# Editing a minibinder against RNA polymerase subunit omega

The target is DNA-directed RNA polymerase subunit omega from Planctomycetota.

Target sequence: MYPELNDESLTDMVGGRFKLSALIQKRLVALIKGAPPLVKLNTNDKMKIVLEEIRQGKIYLDTDSVVQQEEPVPGEEPSELPDFDSL

Starting binder sequence: SDSDEEVTKEEYKEWLKNGRELKEAFDEALKENGNSPELKKQAEEVLGYIRDVAPEMWEKLKKQS

All structures and binding outcomes described here come from computation, and none has been measured experimentally.

## Trial 1: Y49F

Introduced into the binder, Y49F leaves the predicted affinity about the same. In the second helix, tyrosine rests against the target's L5 and S21; phenylalanine keeps both and adds I24. The hydroxyl therefore seems dispensable as long as the ring remains. The starting design stays as the baseline, the best design so far, on which each trial is built.

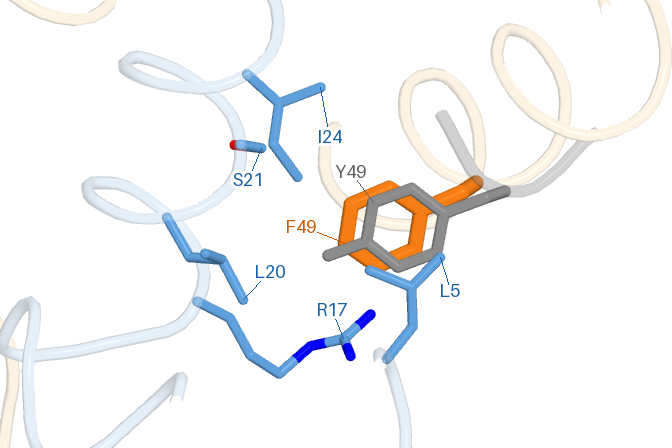
Y49F beside target residues L5, R17, L20, S21 and I24, with the old side chain in gray, the new one in orange and the target's residues in blue. Here and below, any dashes link polar atoms that lie close in one sampled model; some don't hold up in repeat predictions, and the text doesn't count them.

## Trial 2: L47F and W58R

Were the binder to take on L47F and W58R, the expected result would be little change in binding. These second-helix positions lose their hold on the target's tail, L47 on L87 and W58 on P78 and S79. Those contacts may matter little, or a new hydrogen bond from binder Q42 to the backbone of target K46 may compensate. Neither edit is kept.

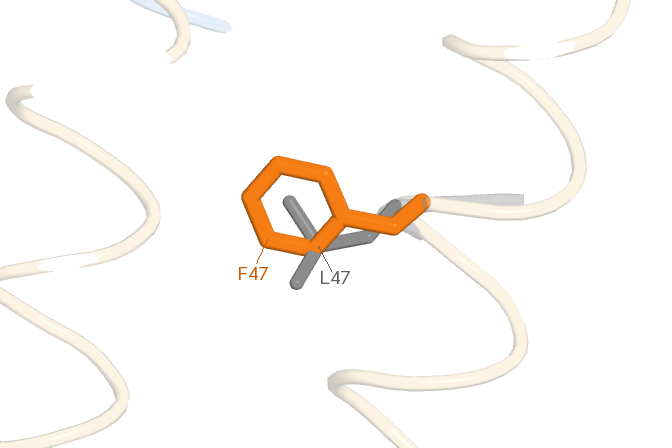
L47F, with the old binder laid onto the new pose and no target residue near enough to draw.

## Trial 3: E38S and I50L

The binder is changed by E38S and I50L, and predicted binding improves. Both lie in the second helix, where position 38 has no stable target contact before or after. I50 lies against the target's S21, Q25 and F84, whereas leucine retains only Q25 in this model. Binder Q42 gains a hydrogen bond to the backbone of target K46.

Leucine generally suits a helix better than the β-branched isoleucine, which may help, but neither edit is tested alone. Both enter the baseline.

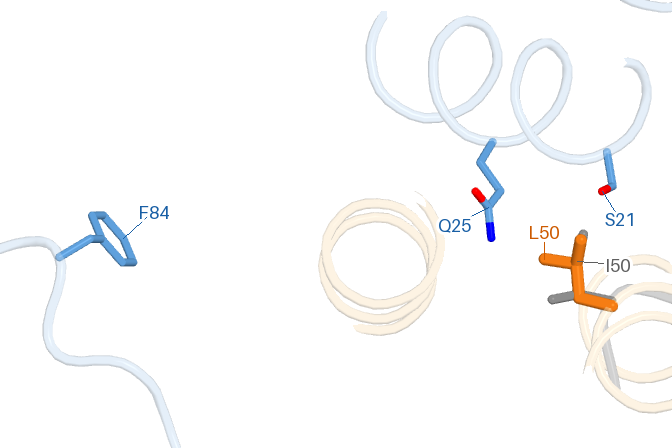
I50L with target residues S21, Q25 and F84.

## Trial 4: N18L and L22F

For N18L with L22F, the predicted change in binding is a large decrease. Both first-helix positions reach more of the target: L18 adds A22 to Q25 and K26, and F22 adds I32 to L28 and V29. However, binder W15 loses its packing and backbone hydrogen bond with target Q25. The bulkier, less polar pair may disturb how the helices meet, despite the added contacts. The baseline stands.

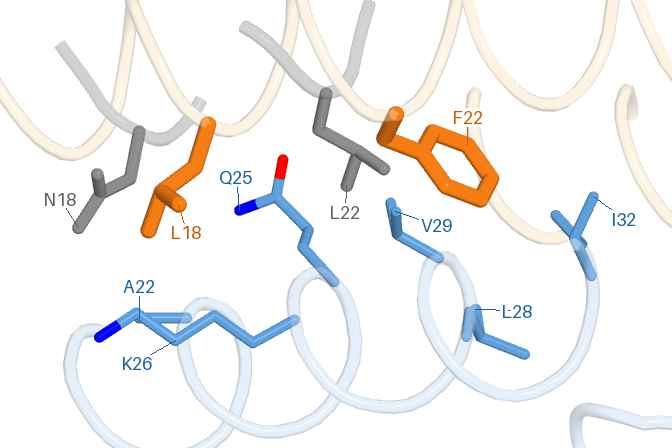
N18L and L22F with target residues A22, Q25, K26, L28, V29 and I32.

## Trial 5: E5Y

With E5Y, the complex is predicted to form less readily. E5, in the binder's opening loop, sits against the target's G16 and F18 and hydrogen-bonds to the backbone of R17, F18 and K19. A carboxylate suits the exposed amide groups at the start of a helix, and tyrosine probably cannot substitute for it. The new ring finds no lasting contact, the pose shifts, and the edit is dropped.

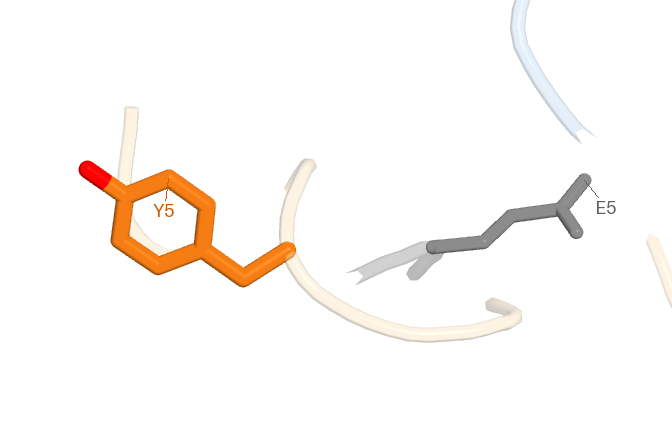
E5Y, with the old binder laid onto the new pose and no target residue within drawing distance.

## Trial 6: K13P

Placed in the first helix, K13P gives a far lower predicted affinity. Lysine only grazes the target's V73 and P74, yet with proline the binder can no longer be placed reliably on the target. Proline lacks the amide hydrogen that helical bonding requires, so the likely cause is damage to the binder's own fold. K13 is retained.

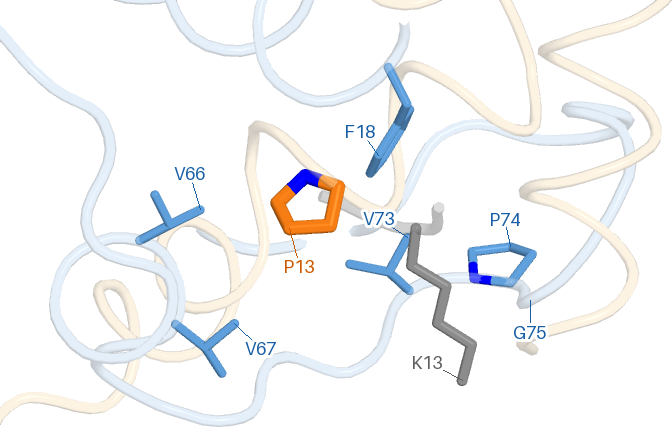
K13P, with the variant laid onto the earlier design's pose, and target residues F18, V66, V67, V73, P74 and G75.

## Trial 7: L22F and Y49H

Were L22F and Y49H adopted, the result would be a large loss of predicted binding. F22 again adds the target's I32 to L28 and V29. Binder Y49 touches target L5, S21 and I24, but the smaller, more polar histidine keeps only L5. Weaker packing there is a plausible cause, although L22F also appears in the large loss of trial 4. Their effects cannot be separated, and both edits are discarded.

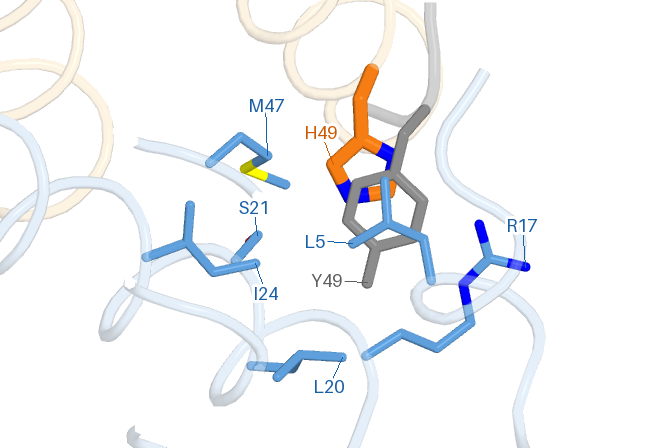
Y49H with target residues L5, R17, L20, S21, I24 and M47.

## Trial 8: K9V

For K9V, the computed change in binding is an increase. Near the start of the first helix, lysine brushes the target's G75 and E76, while valine comes just within reach of E71 and P72. Such marginal contacts do not explain the gain. The edit is made alone, however, so the effect belongs to it, and V9 joins the baseline.

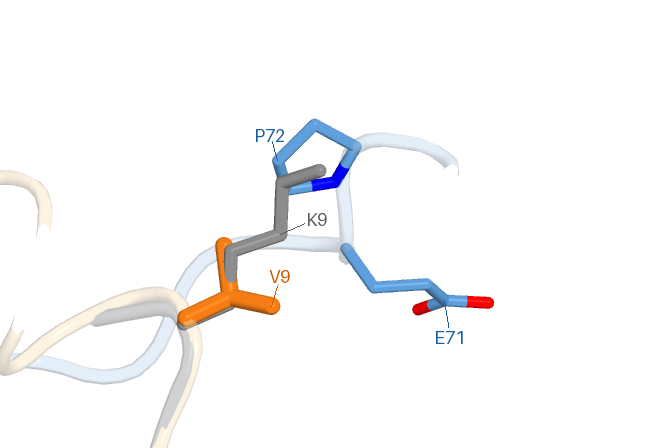
K9V with target residues E71 and P72, the old binder laid onto the new pose.

## Trial 9: T8S and Y49W

After T8S and Y49W, the modelled complex forms less readily. Position 8, in the opening loop, makes no persistent target contact with either side chain. At position 49, tryptophan keeps the target's L5, S21 and I24 but loses M47, which tyrosine reaches in the current baseline. The larger ring may fit this mostly hydrophobic patch less well. Neither edit is carried forward.

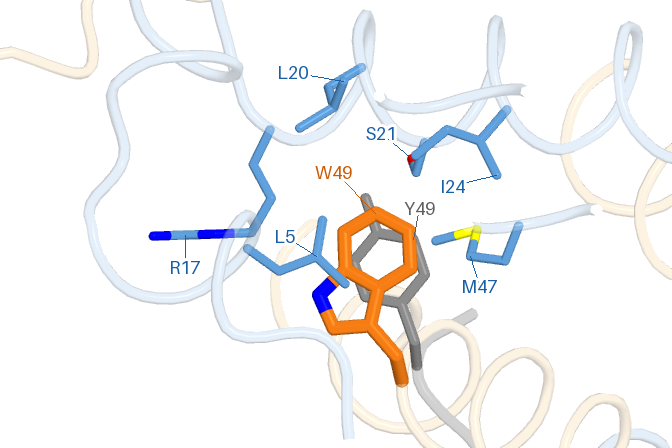
Y49W with target residues L5, R17, L20, S21, I24 and M47.

## Trial 10: Y49W

Introduced alone, Y49W lowers the predicted affinity. Tryptophan trades the target's M47 for L20, and the pose shifts. New contacts elsewhere, including binder L16 with target P82, do not make up the difference. Y49W is thus unfavorable without T8S, perhaps because the site accommodates a single ring more easily than an indole. The baseline keeps tyrosine.

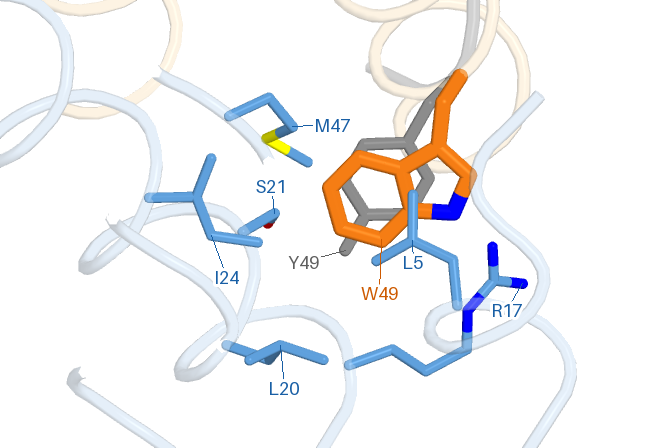
Y49W as a single edit, with target residues L5, R17, L20, S21, I24 and M47.

## Trial 11: W15F and Y49W

Were the binder to carry W15F and Y49W, binding would be expected to weaken. In the first helix, W15 lies across the target's S21, A22 and Q25 and hydrogen-bonds to S21. Phenylalanine, which lacks the indole NH, loses that bond and the A22 contact.

W49 here retains all of tyrosine's partners, so it does not always forfeit target M47. Because Y49W is already unfavorable alone, the cost of W15F remains uncertain. Both edits are set aside.

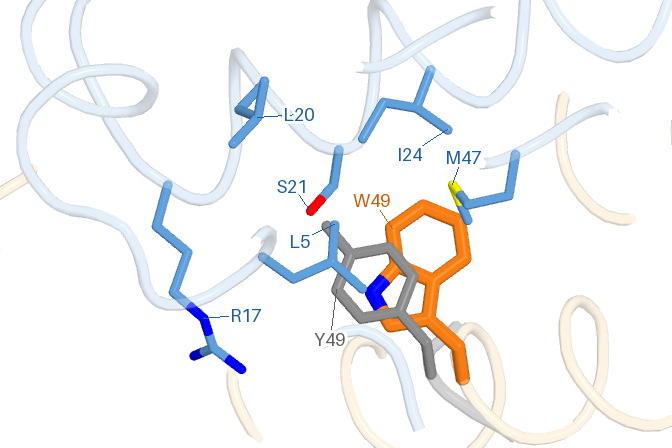
Y49W in the variant that also carries W15F, with target residues L5, R17, L20, S21, I24 and M47.

## Trial 12: V9L and L16F

The first helix is changed by V9L and L16F, and what follows is weaker predicted binding. L9 loses valine's faint contact with the target's E71 and P72, while F16 adds target P82 to L81. Elsewhere, binder Y49 parts from target M47, and binder W58 from target E76 and E77. The added bulk may rearrange the target's tail, although either edit could be responsible. The baseline is unchanged.

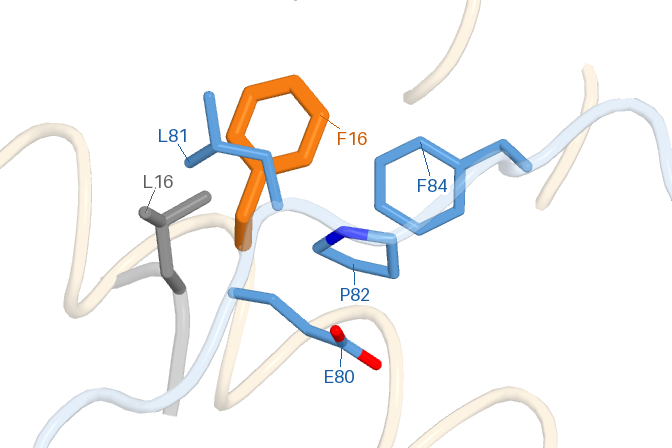
L16F with target residues E80, L81, P82 and F84.

## Trial 13: W15T and G19L

For W15T with G19L, the modelled effect on binding is a decrease. Threonine gives up tryptophan's hydrogen bonds and broad packing, and only skims the target's Q25. One helical turn along, L19 settles against Q25, which glycine scarcely reaches, while binder Y49 loses target S21 and I24. Bulk at position 19 apparently does not replace the ring at 15, though neither edit is isolated. Neither is kept.

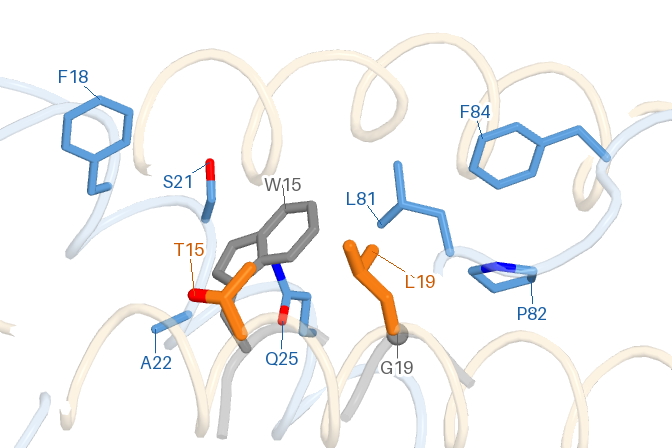
W15T and G19L with target residues F18, S21, A22, Q25, L81, P82 and F84.

## Trial 14: E44A

With E44A, the complex is predicted to form about as readily as before. The second-helix glutamate leans on the target's terminal L87, which the shorter alanine hardly reaches. This peripheral contact seems to contribute little, consistent with trial 2, where another contact with L87 is lost without net cost. E44 stays in the baseline.

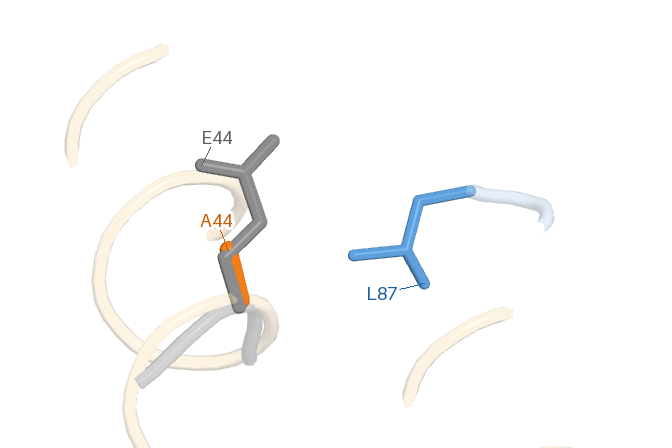
E44A with target residue L87.

## Trial 15: E6K and F26N

Introduced together, E6K and F26N reduce the predicted affinity. In the binder's loop, E6 lies at the fringe of target K19, where a lysine could be repelled and makes no stable contact. In the first helix, F26 covers target I32, which the small, polar asparagine only grazes. Lost hydrophobic packing is a plausible cause, but the charge reversal may contribute. Both edits are dropped.

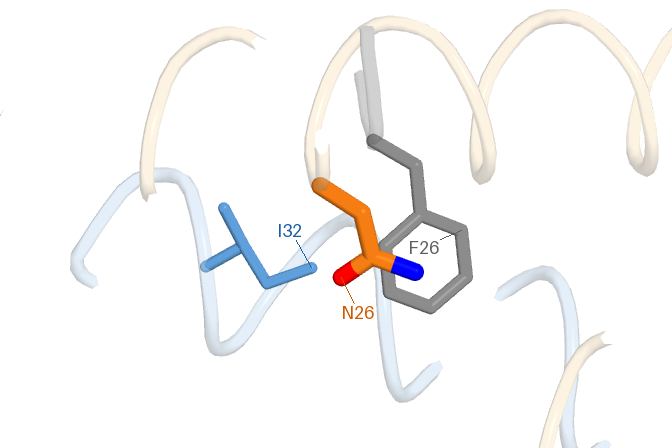
F26N with target residue I32.

## Trial 16: F26Q and M57Y

Were the binder to take on F26Q and M57Y, a large loss of binding would be expected. Glutamine, like asparagine, makes scant contact with the target's I32. In the second helix, the flexible M57 fits against target F18, whereas the more rigid tyrosine hardly meets it. The pose shifts, and binder W15 no longer packs against target S21. Loosening hydrophobic contacts at both ends of the target helix may explain the size of the loss. The baseline stands.

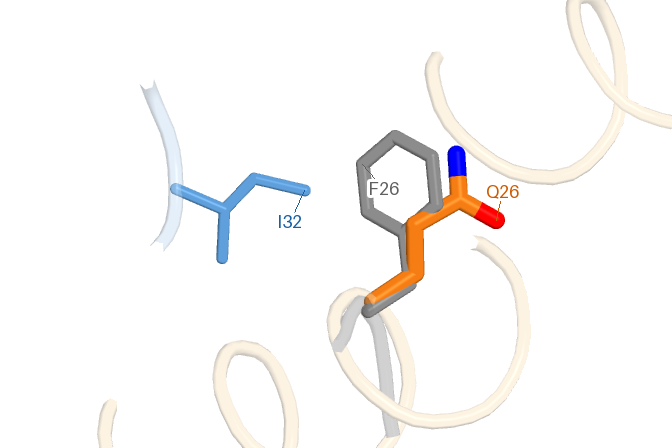
F26Q with target residue I32.

## Trial 17: R20M and E56V

The binder is changed by R20M and E56V, and computed binding is impaired. In the first helix, methionine preserves arginine's contact with target P82 but loses its hydrogen bond to the backbone of E80. In the second, valine loses glutamate's salt bridge with target R17 and its packing against F18. Either loss could account for the result, and neither edit is kept.

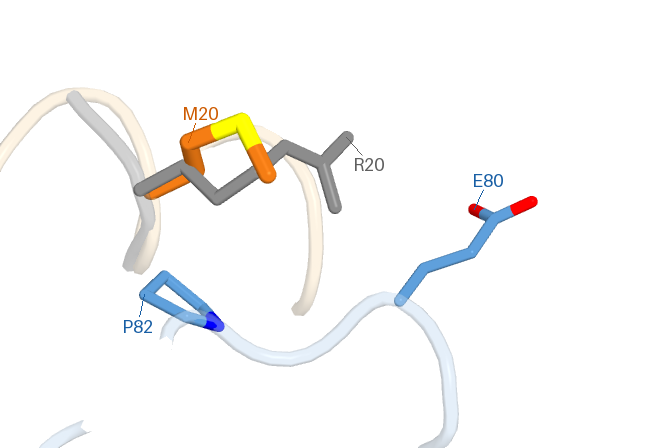
R20M with target residues E80 and P82.

## The resulting design

The best design overall carries K9V, E38S and I50L. It is predicted to bind better than the starting design, and its interface is modelled with confidence.

Final binder sequence: SDSDEEVTVEEYKEWLKNGRELKEAFDEALKENGNSPSLKKQAEEVLGYLRDVAPEMWEKLKKQS

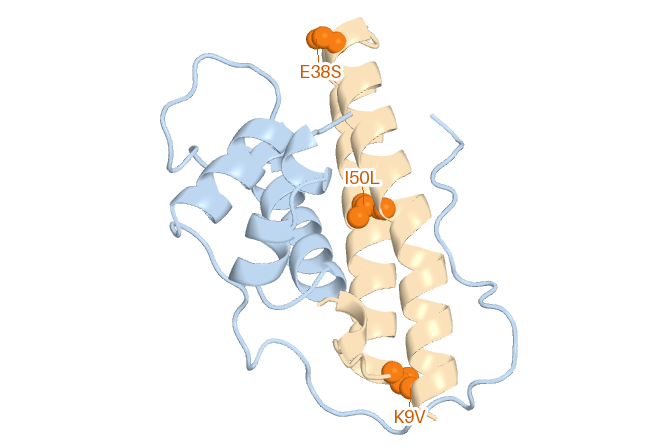
The whole final complex, with the target in pale blue, the binder in pale orange and the side chains of K9V, E38S and I50L as orange spheres.

## What this target wants from a binder

The predictions favor a binder that follows the target's helical surface from R17 to I32. At its start, they favor glutamate at binder position 5, bonding to the target's backbone. At position 49, they favor tyrosine or phenylalanine against target L5, S21 and I24. Both preferences rest on single edits.

Paired edits suggest, less firmly, keeping the binder's W15 across target S21, A22 and Q25, with the modestly sized N18 and L22 further along. They also support hydrophobic side chains at binder positions 26 and 57, where phenylalanine meets target I32 and methionine meets F18, and the charged binder residues R20 and E56, facing the target's E80 backbone and R17 respectively.

The predicted gains come from valine at position 9 and from serine at 38 together with leucine at 50, none of which adds an obvious anchor. Some contacts with the target's tail appear expendable. The predictions disfavor proline at 13, tyrosine at 5 and tryptophan at 49, and every variant with phenylalanine at 22 or a polar residue at 26 fares worse. In these models, preserving side-chain fit and polar bonds along the target helix is favored over adding bulk to reach more of it.